# Nanobody design against archaeal Cmr5

The target is the archaeal CRISPR type III-B/RAMP module-associated protein Cmr5: MSEIEEFVKALVKGDHKKAVEIAKAVLEESQLKDKWVELAWRGWLAGLEKLSQTSLIVSLMNGLSSEDAKRYANYLESLAQVFSSNLPDRSGFAKGFLKSWVDLLNSYAALKEDRSSQ

The starting nanobody, numbered sequentially: EVQLVESGGGLVQAGESLRLSCAASGSISDFLAVGWYRQPPGKQREGVAAIILKDSINYAESVKGRFAISKANAKNTVYLQMNSLRPEDTAVYYCKVFRGNTYYWGQGTQVTVSS

Computed backbone of the complex, before any changes:
């Protein structure tokens, strides 16, 4: 997703102002988004605005390693598969919220391995 | 301080097409999001289509496959091509942009689709 790719570029650079600006731009059009994808973006923005000092999004801004980001992504993807297969009422949450996190974490890990962006 | 002026609205028959334009007073390459909203008679304003960042395009389900949003940076203009119009598309259509942590609205253009 080009939105996640641009957001991740800002996270890898530690560019807090840009990351907040991108998340706000995405959320201005939240009526056009799946509610679970919107919830992920709202959580990311809230974490960046210091509403939760222990959130994973803050760890990414502070330079979480590619290896740790991959570990989180693998865990969340496994959880999403369990919800999609065994808990059909949770399939939207798995496909929207958890997959948004997985996509973000995998994009972060890949960009971090490429020695950051410009 | 961005000013937006919509144009291209009017009265058309069901099945016809219209193209809306939104002329912006600033460079649209600086906008993080541009979009179209509409307010049907007696209803809340609702999102129609948006371009987020460079090329992330989203549509409301009710217009997918019939409407197309685009922009022309050289003309500082955002477009909404509306094909296969239906009476339920009748609304005032607004453009909206997001820049500098602030959003701006146009004044709206009326689209009326008769059966």
């Amino acid at each position: 997703m080009s939105e996640i790719e641009e957001f991740v570029k800002a996270l890898v650079k530690g560019d807090h102002k840009k990351a907040v600006e991108i998340a706000k731009a995405v959320l201005e059009e939240s009526q056009l988004k799946d509610k679970w994808v919107e919830l992920a973006w709202r959580g990311w923005l809230a974490g960046l605005e210091k509403l939760s000092q222990t959130s994973l999004i803050v760890s990414l801004m502070n330079g979480l390693s590619s290896e740790d980001a991959k570990r989180y992504a693998n865990y969340l993807e496994s959880l999403a598969q369990v919800f999609s297969s065994n808990l059909p009422d949770r399939s939207g949450f798995a496909k929207g919220f958890l997959k948004s996190w997985v996509d973000l974490l995998n994009s972060y890990a890949a960009l971090k391995e490429d020695r950051s962006s410009q | 301080e961005v000013q937006l002026v919509e144009s291209g609205g009017g009265l058309v028959q069901a099945g016809e097409s219209l193209r809306l334009s939104c002329a912006a007073s600033g460079s649209i390459s600086d906008f993080l999001a541009v979009g179209w909203y509409r307010q049907p008679p007696g209803k809340q304003r609702e999102g129609v289509a948006a371009i987020i960042l460079k090329d992330s395009i989203n549509y409301a389900e009710s217009v997918k496959g019939r409407f197309a949003i685009s922009k022309a940076n050289a003309k500082n203009t955002v477009y909404l091509q509306m094909n296969s119009l239906r009476p339920e598309d009748t609304a005032v259509y607004y453009c909206k942009v997001f820049r500098g942590n602030t959003y701006y609205w146009g004044q709206g253009t009326q689209v009326t689709v008769s059966s």

All structures and outcomes here are computed, with each effect judged from a modelled interface rather than measured.

## CDR2 and the surrounding loops

Trial 1 combines p.Ala33Arg, p.Ala50Asn and p.Ile52Phe, and predicted affinity falls sharply. In the starting binder, CDR2 residue Ile52 rests against target Glu3, Val26 and Glu29, while Ala50 and CDR1 residue Ala33 also face Glu29. The variant has no reliable pose, perhaps because three larger side chains crowd one patch. The starting design remains the incumbent.

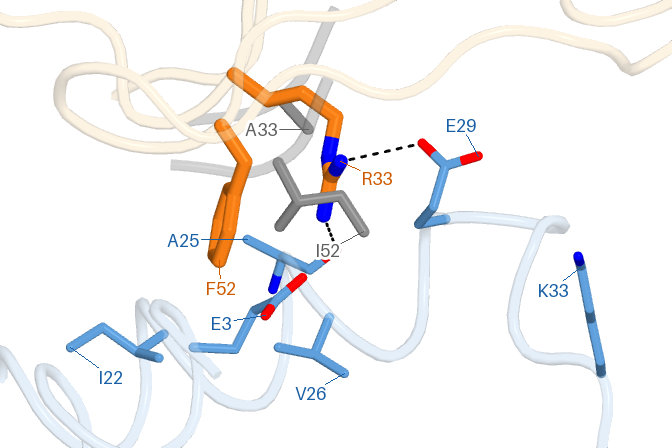
Binder p.Ile52Phe and p.Ala33Arg near target Glu3, Val26 and Glu29, with old side chains gray, new ones orange and target residues blue. In every panel, a dashed line is a polar contact in that particular model; the discussion ignores those that don't recur across predictions.

In trial 2, p.Ile52Lys and p.Asn101Lys give a severely compromised predicted affinity. CDR3 residue Asn101 only grazes target Glu21 and Lys24, so the central Ile52 is the likelier cause. Lysine might complement the nearby glutamates, but it puts a charge beside nonpolar target Val26. No dependable pose emerges.

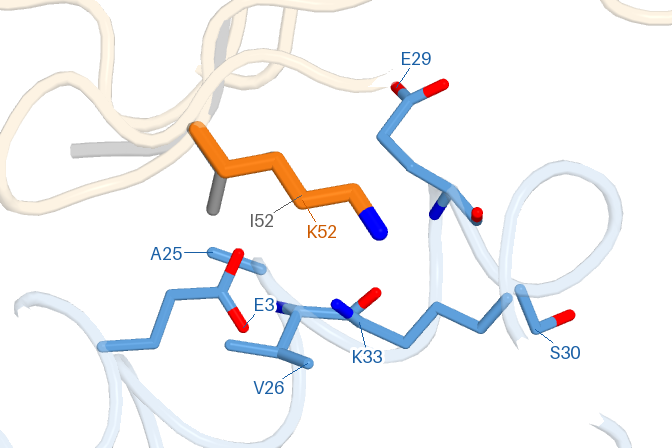
Binder p.Ile52Lys, overlaid on the earlier pose, with target Glu3, Val26 and Glu29.

After p.Ile52Leu, p.Ser56Ala and p.Gly100Arg in trial 3, the binder is predicted to bind far more loosely. Leucine shifts the branch point at position 52, alanine removes the hydroxyl that bonds to target Glu3, and arginine replaces a flexible CDR3 glycine near target Glu21. With the pose uncertain, any of them could be responsible.

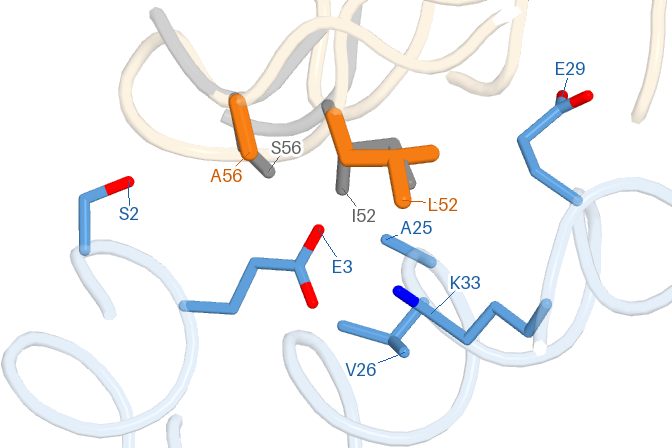
Binder p.Ile52Leu and p.Ser56Ala, overlaid on the earlier pose, with target Glu3, Val26 and Glu29.

Swapped into the incumbent in trial 4, p.Leu32Tyr, p.Leu53Val and p.Tyr59Phe leave predicted binding about the same. Binder Tyr32 keeps leucine's contacts with target Glu21 and Ala25 and adds Ile22. The binder's Val53 still reaches target Glu3, Glu6 and Ile22, and Phe59 remains peripheral, although Ile52 loses touch with Glu3. These hydrophobic replacements appear tolerated but are not kept.

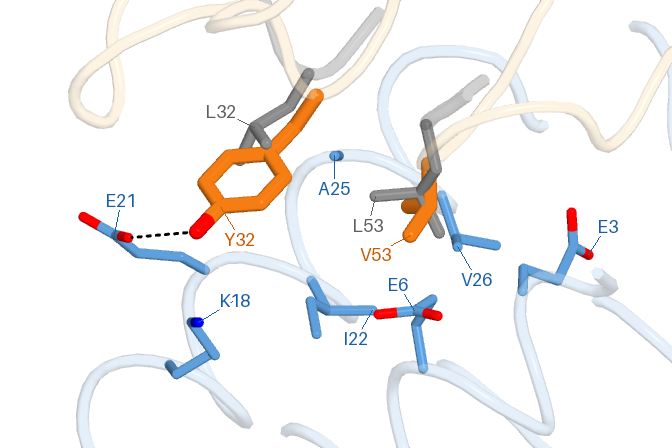
Binder p.Leu53Val and p.Leu32Tyr with target Glu3, Glu6, Glu21, Ile22 and Ala25.

## CDR1 and CDR3 along the target helix

Predicted affinity after p.Asn58Phe and p.Phe98Gln, in trial 5, is greatly reduced. Binder Phe98 lies across target Lys24, Ala25 and Glu28, and Asn58 in CDR2 leans on target Leu32. Glutamine would give up the flat, nonpolar cover on the helix, but the variant cannot be placed reliably and neither mutation is isolated.

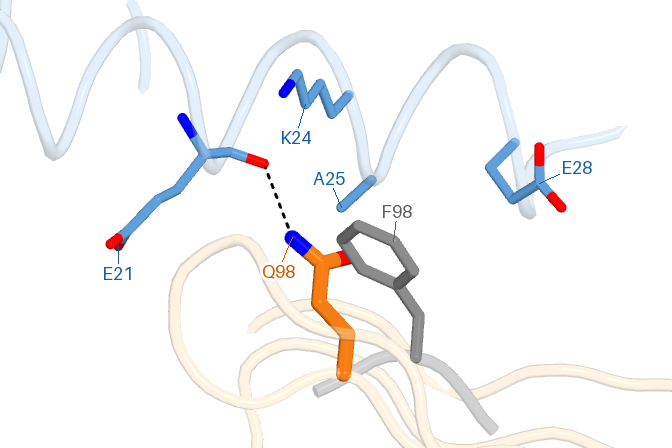
Binder p.Phe98Gln with target Lys24, Ala25 and Glu28.

Introduced in trial 6, p.Leu32Ile and p.Asn58Tyr largely conserve predicted affinity. Binder Ile32 trades target Ala25 for Lys18, while Tyr58 leaves target Leu32 to meet Ser30 and hydrogen-bond to Glu3. Binder Ile52 gains target Ala25 and Ser30 but loses Val26, and framework residues Tyr37 and Gly47 lose bonds to target Glu28 and Gln31. Gains and losses seem to cancel, and the incumbent stays.

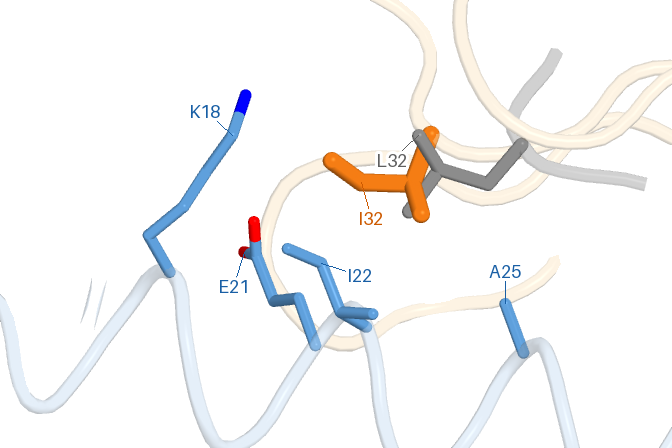
Binder p.Leu32Ile with target Lys18, Glu21 and Ala25.

With p.Ala33Ser and p.Phe98Leu in trial 7, the binder is expected to bind much as before. Its Ser33 only brushes target Glu29, and the smaller Leu98 covers just Ala25. Binder Tyr37 and Lys96 lose their bonds to the target Glu28 backbone, perhaps offset by new bonds from Asn58 to target Glu3 and Lys33. Neither mutation is carried forward.

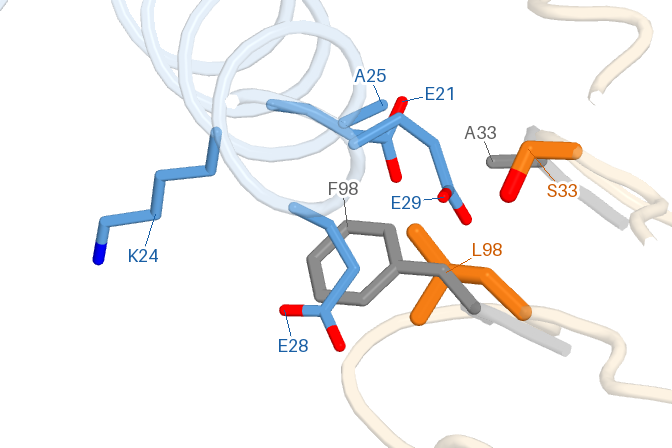
Binder p.Phe98Leu and p.Ala33Ser with target Lys24, Ala25, Glu28 and Glu29.

In trial 8, p.Leu32Ser and p.Ala50His greatly impair predicted binding. Serine shortens the side chain lying on target Glu21 and Ala25, while histidine puts a ring where only a methyl group meets target Glu29. The pose is unresolved, so lost packing and crowding cannot be told apart.

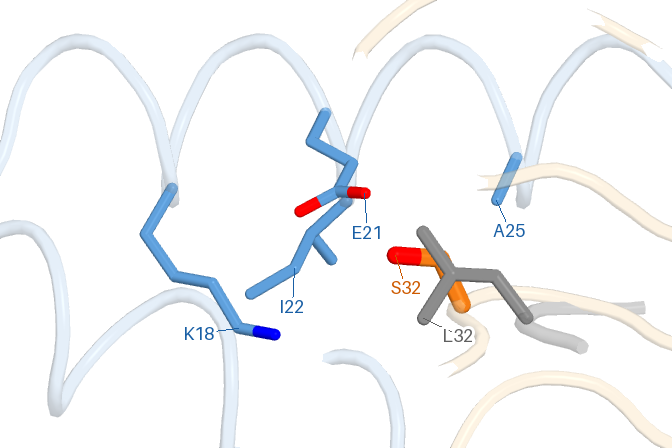
Binder p.Leu32Ser with target Glu21 and Ala25.

Trial 9 pairs p.Phe98Tyr with p.Thr102Val, and predicted affinity is reduced. Binder Tyr98 keeps target Ala25 but loses Lys24 and Glu28, and Lys96 loses its bond to the Glu28 backbone. Position 102 has no lasting target contact either way, so the added hydroxyl at 98 is the likelier cause, possibly by displacing the ring.

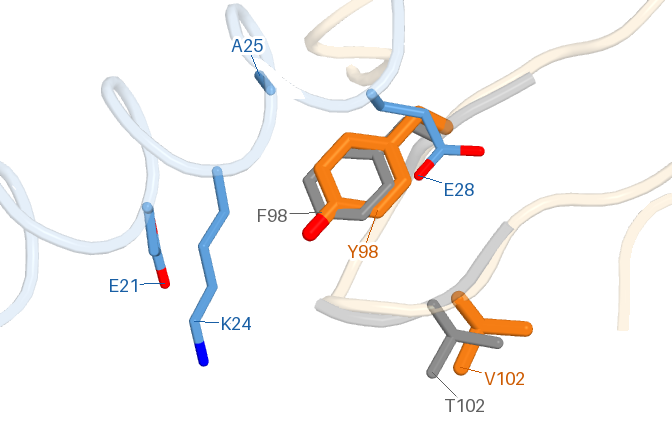
Binder p.Phe98Tyr and p.Thr102Val with target Lys24, Ala25 and Glu28.

## The rim and the loop supports

Introducing p.Val34Leu and p.Asp55Gly in trial 10 badly compromises predicted affinity. Binder Asp55 hydrogen-bonds to target Ser2, and glycine would remove that side chain and loosen CDR2. Binder Val34 has no persistent target contact, so leucine there would presumably act through the fold. No trustworthy pose distinguishes these possibilities.

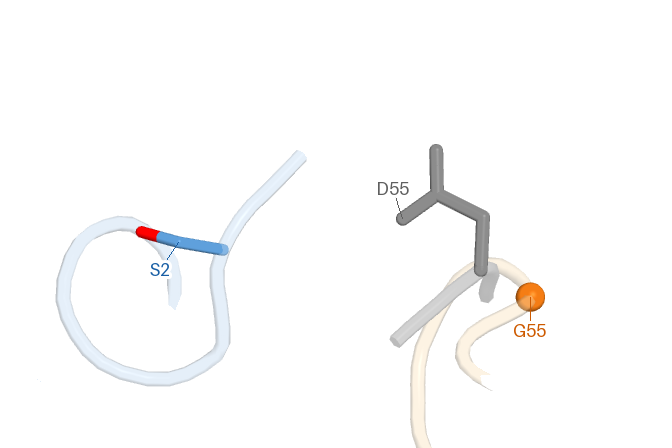
Binder p.Asp55Gly with target Ser2.

After p.Tyr59Trp and p.Asn101Gln in trial 11, the binder is predicted to bind more loosely. Its Tyr59 only skims target Leu32, as Asn101 does Glu21 and Lys24. The variant's placement is uncertain, and such marginal contacts do not explain the decline.

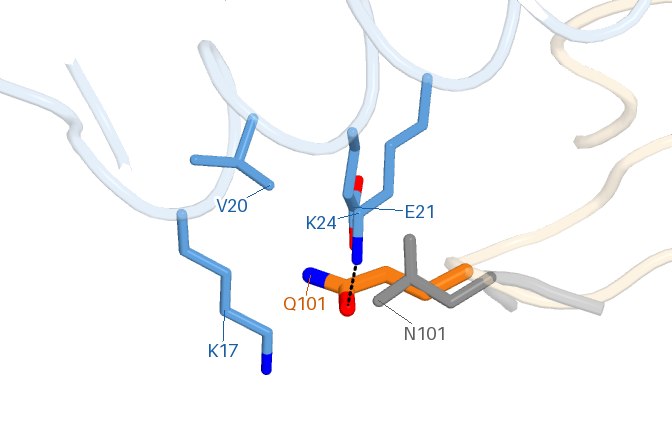
Binder p.Asn101Gln with target Glu21 and Lys24.

Swapped in together in trial 12, p.Ala33Ser, p.Val34Ile and p.Thr102Val boost predicted binding. Where alanine hardly reached the helix, binder Ser33 now sits against target Glu29 and hydrogen-bonds to it, a natural pairing of hydroxyl and carboxylate. Binder Ile34 and Val102 make no sustained target contact. Serine formed no such bond in trial 7, so its contribution probably depends on the surrounding residues. All three mutations enter the new incumbent.

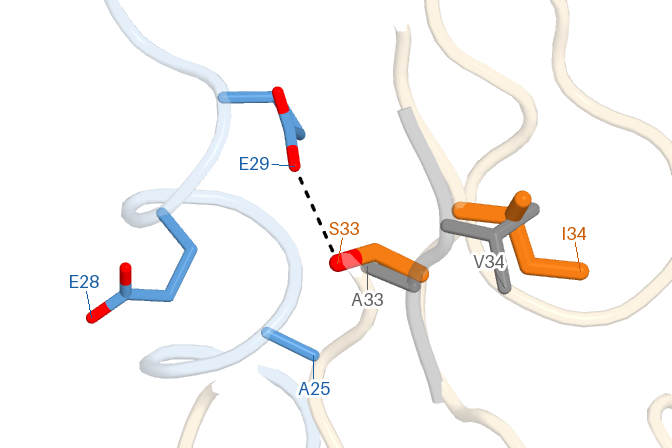
Binder p.Ala33Ser and p.Val34Ile with target Ala25, Glu28 and Glu29.

## Around target Glu28 and Glu29

Predicted affinity after p.Ser33Arg, p.Lys96His and p.Tyr103Lys, in trial 13, drops steeply. The incumbent's Lys96 forms salt bridges with target Glu28 and Glu29, which a shorter, mostly neutral histidine is unlikely to preserve. Arginine also displaces the Ser33 hydroxyl, while Tyr103 has only a glancing contact with Glu28 to lose. No credible pose remains, despite the positive charges introduced at 33 and 103.

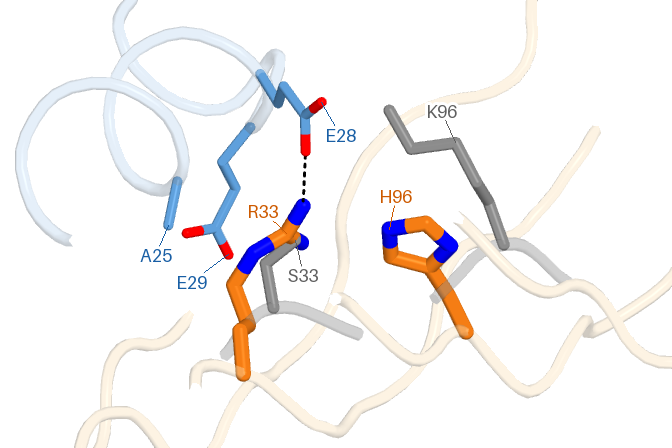
Binder p.Ser33Arg and p.Lys96His with target Glu28 and Glu29.

In trial 14, p.Leu32Val and p.Ile52Val give a far weaker predicted affinity and no settled pose. Each removes one carbon, from contacts with target Glu21 and Ala25 and with Glu3, Val26 and Glu29, respectively. Binder position 32 has accepted other shapes, whereas every variant at 52 has fared badly. This suggests a close fit for isoleucine, though it is never mutated alone.

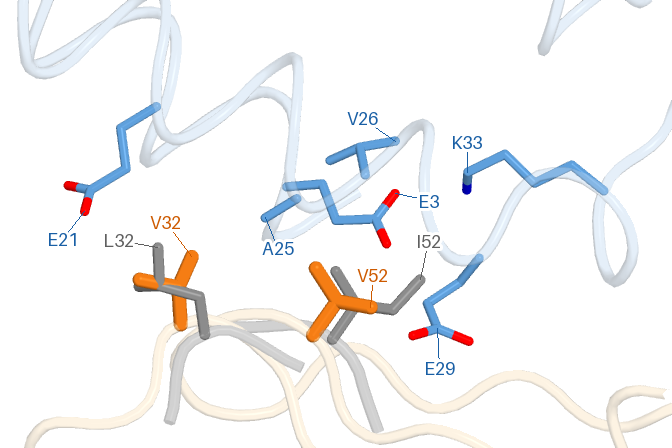
Binder p.Ile52Val and p.Leu32Val with target Glu3, Glu21, Ala25, Val26 and Glu29.

With p.Ala50Val and p.Tyr59Val in trial 15, the binder is expected to bind much more loosely. Its Val50 keeps target Glu29 and adds Leu32, and Val59 stays as marginal as the tyrosine. The contacts do not account for the loss, although poor results with asparagine, histidine and valine suggest little room at binder position 50.

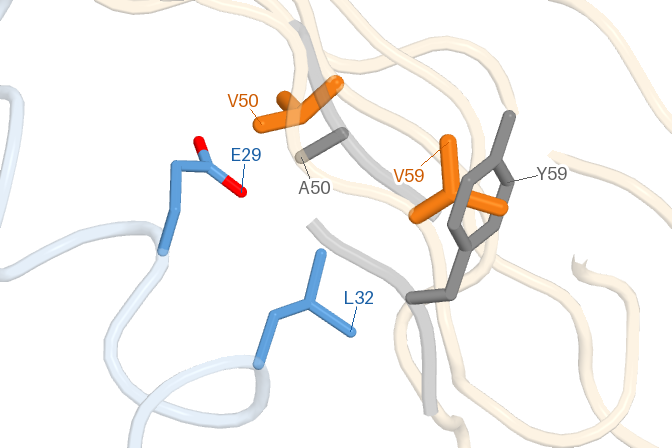
Binder p.Ala50Val and p.Tyr59Val with target Glu29 and Leu32.

Placed in the incumbent in trial 16, p.Ser33Lys and p.Leu53Tyr severely impair predicted binding. Lysine replaces the short serine bonded to target Glu29, and tyrosine enlarges a side chain that faces target Glu6 and Ile22. The pose is again indeterminate. As with arginine, a long cation at 33 may not fit, but tyrosine could equally be responsible.

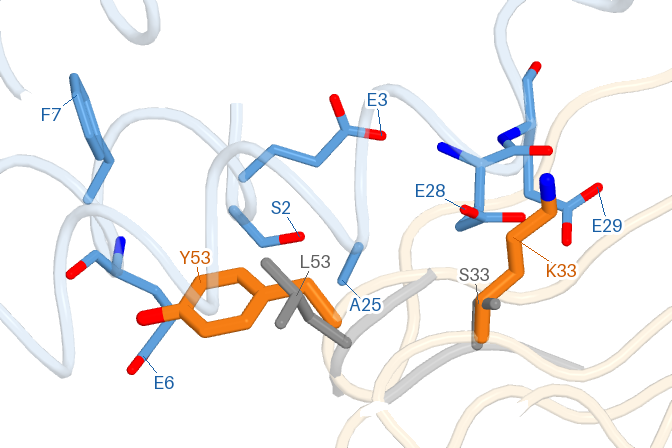
Binder p.Leu53Tyr and p.Ser33Lys, overlaid on the earlier pose, with target Glu3, Glu6 and Glu29.

Trial 17 combines p.Leu32Ser and p.Tyr103Thr, and predicted affinity improves greatly. Binder Thr103 hydrogen-bonds to target Glu28, which tyrosine only grazed, while Ser32 gives up Glu21 and just skirts Ala25. Binder Lys96 now nestles against Glu28 and Asn58 bonds to target Glu3, although Tyr37 loses its Glu28 backbone bond and its packing against Glu29. The new polar contacts plausibly outweigh the losses, but neither mutation is isolated. Serine's acceptance here points to p.Ala50His as the likelier problem in trial 8. Both mutations are kept.

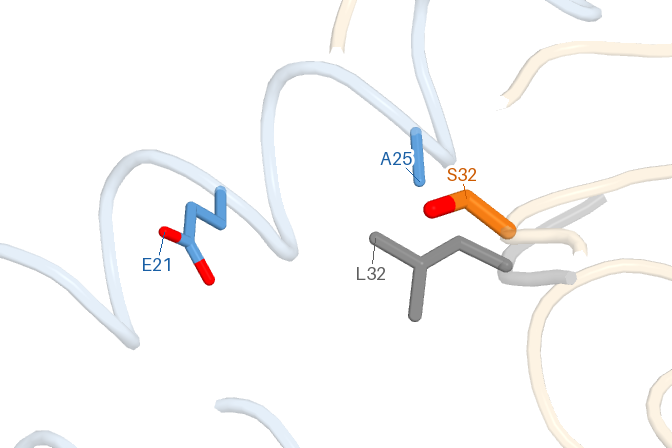
Binder p.Leu32Ser with target Glu21 and Ala25.

## The complete interface

The best design carries p.Leu32Ser, p.Ala33Ser, p.Val34Ile, p.Thr102Val and p.Tyr103Thr. It has a confidently modelled interface and is predicted to bind far better than the start.

Its sequence: EVQLVESGGGLVQAGESLRLSCAASGSISDFSSIGWYRQPPGKQREGVAAIILKDSINYAESVKGRFAISKANAKNTVYLQMNSLRPEDTAVYYCKVFRGNVTYWGQGTQVTVSS

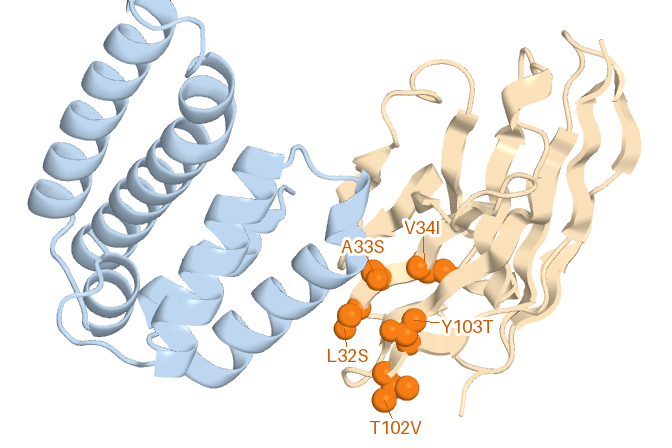
The final complex, with the target pale blue, the binder pale orange and the mutated side chains as orange spheres.

The predictions favor a binder that meets target Glu28 and Glu29 with one well-placed lysine and several hydroxyls. Binder Lys96 bridges both glutamates, Ser33 and Tyr37 bond to Glu29, and Thr103 bonds to Glu28. Beside them, the preferred residues are a small Ala50, Ile52 against target Val26, and Phe98 across target Lys24, Ala25 and Glu28. Binder position 53 suits a modest aliphatic side chain facing target Ile22.

At the edges, the models favor retaining binder Asp55 at the target's N terminus, Ser56 and Asn58 as hydrogen-bond partners for target Glu3, and the Gly47 backbone bond to target Gln31. Binder position 32 appears permissive.

The predictions argue against enlarging binder position 50, replacing Ile52, putting lysine or arginine at 33, or making position 98 more polar. Because every trial combines mutations, these preferences remain inferences, but close fit appears to matter more on this acidic surface than extra positive charge.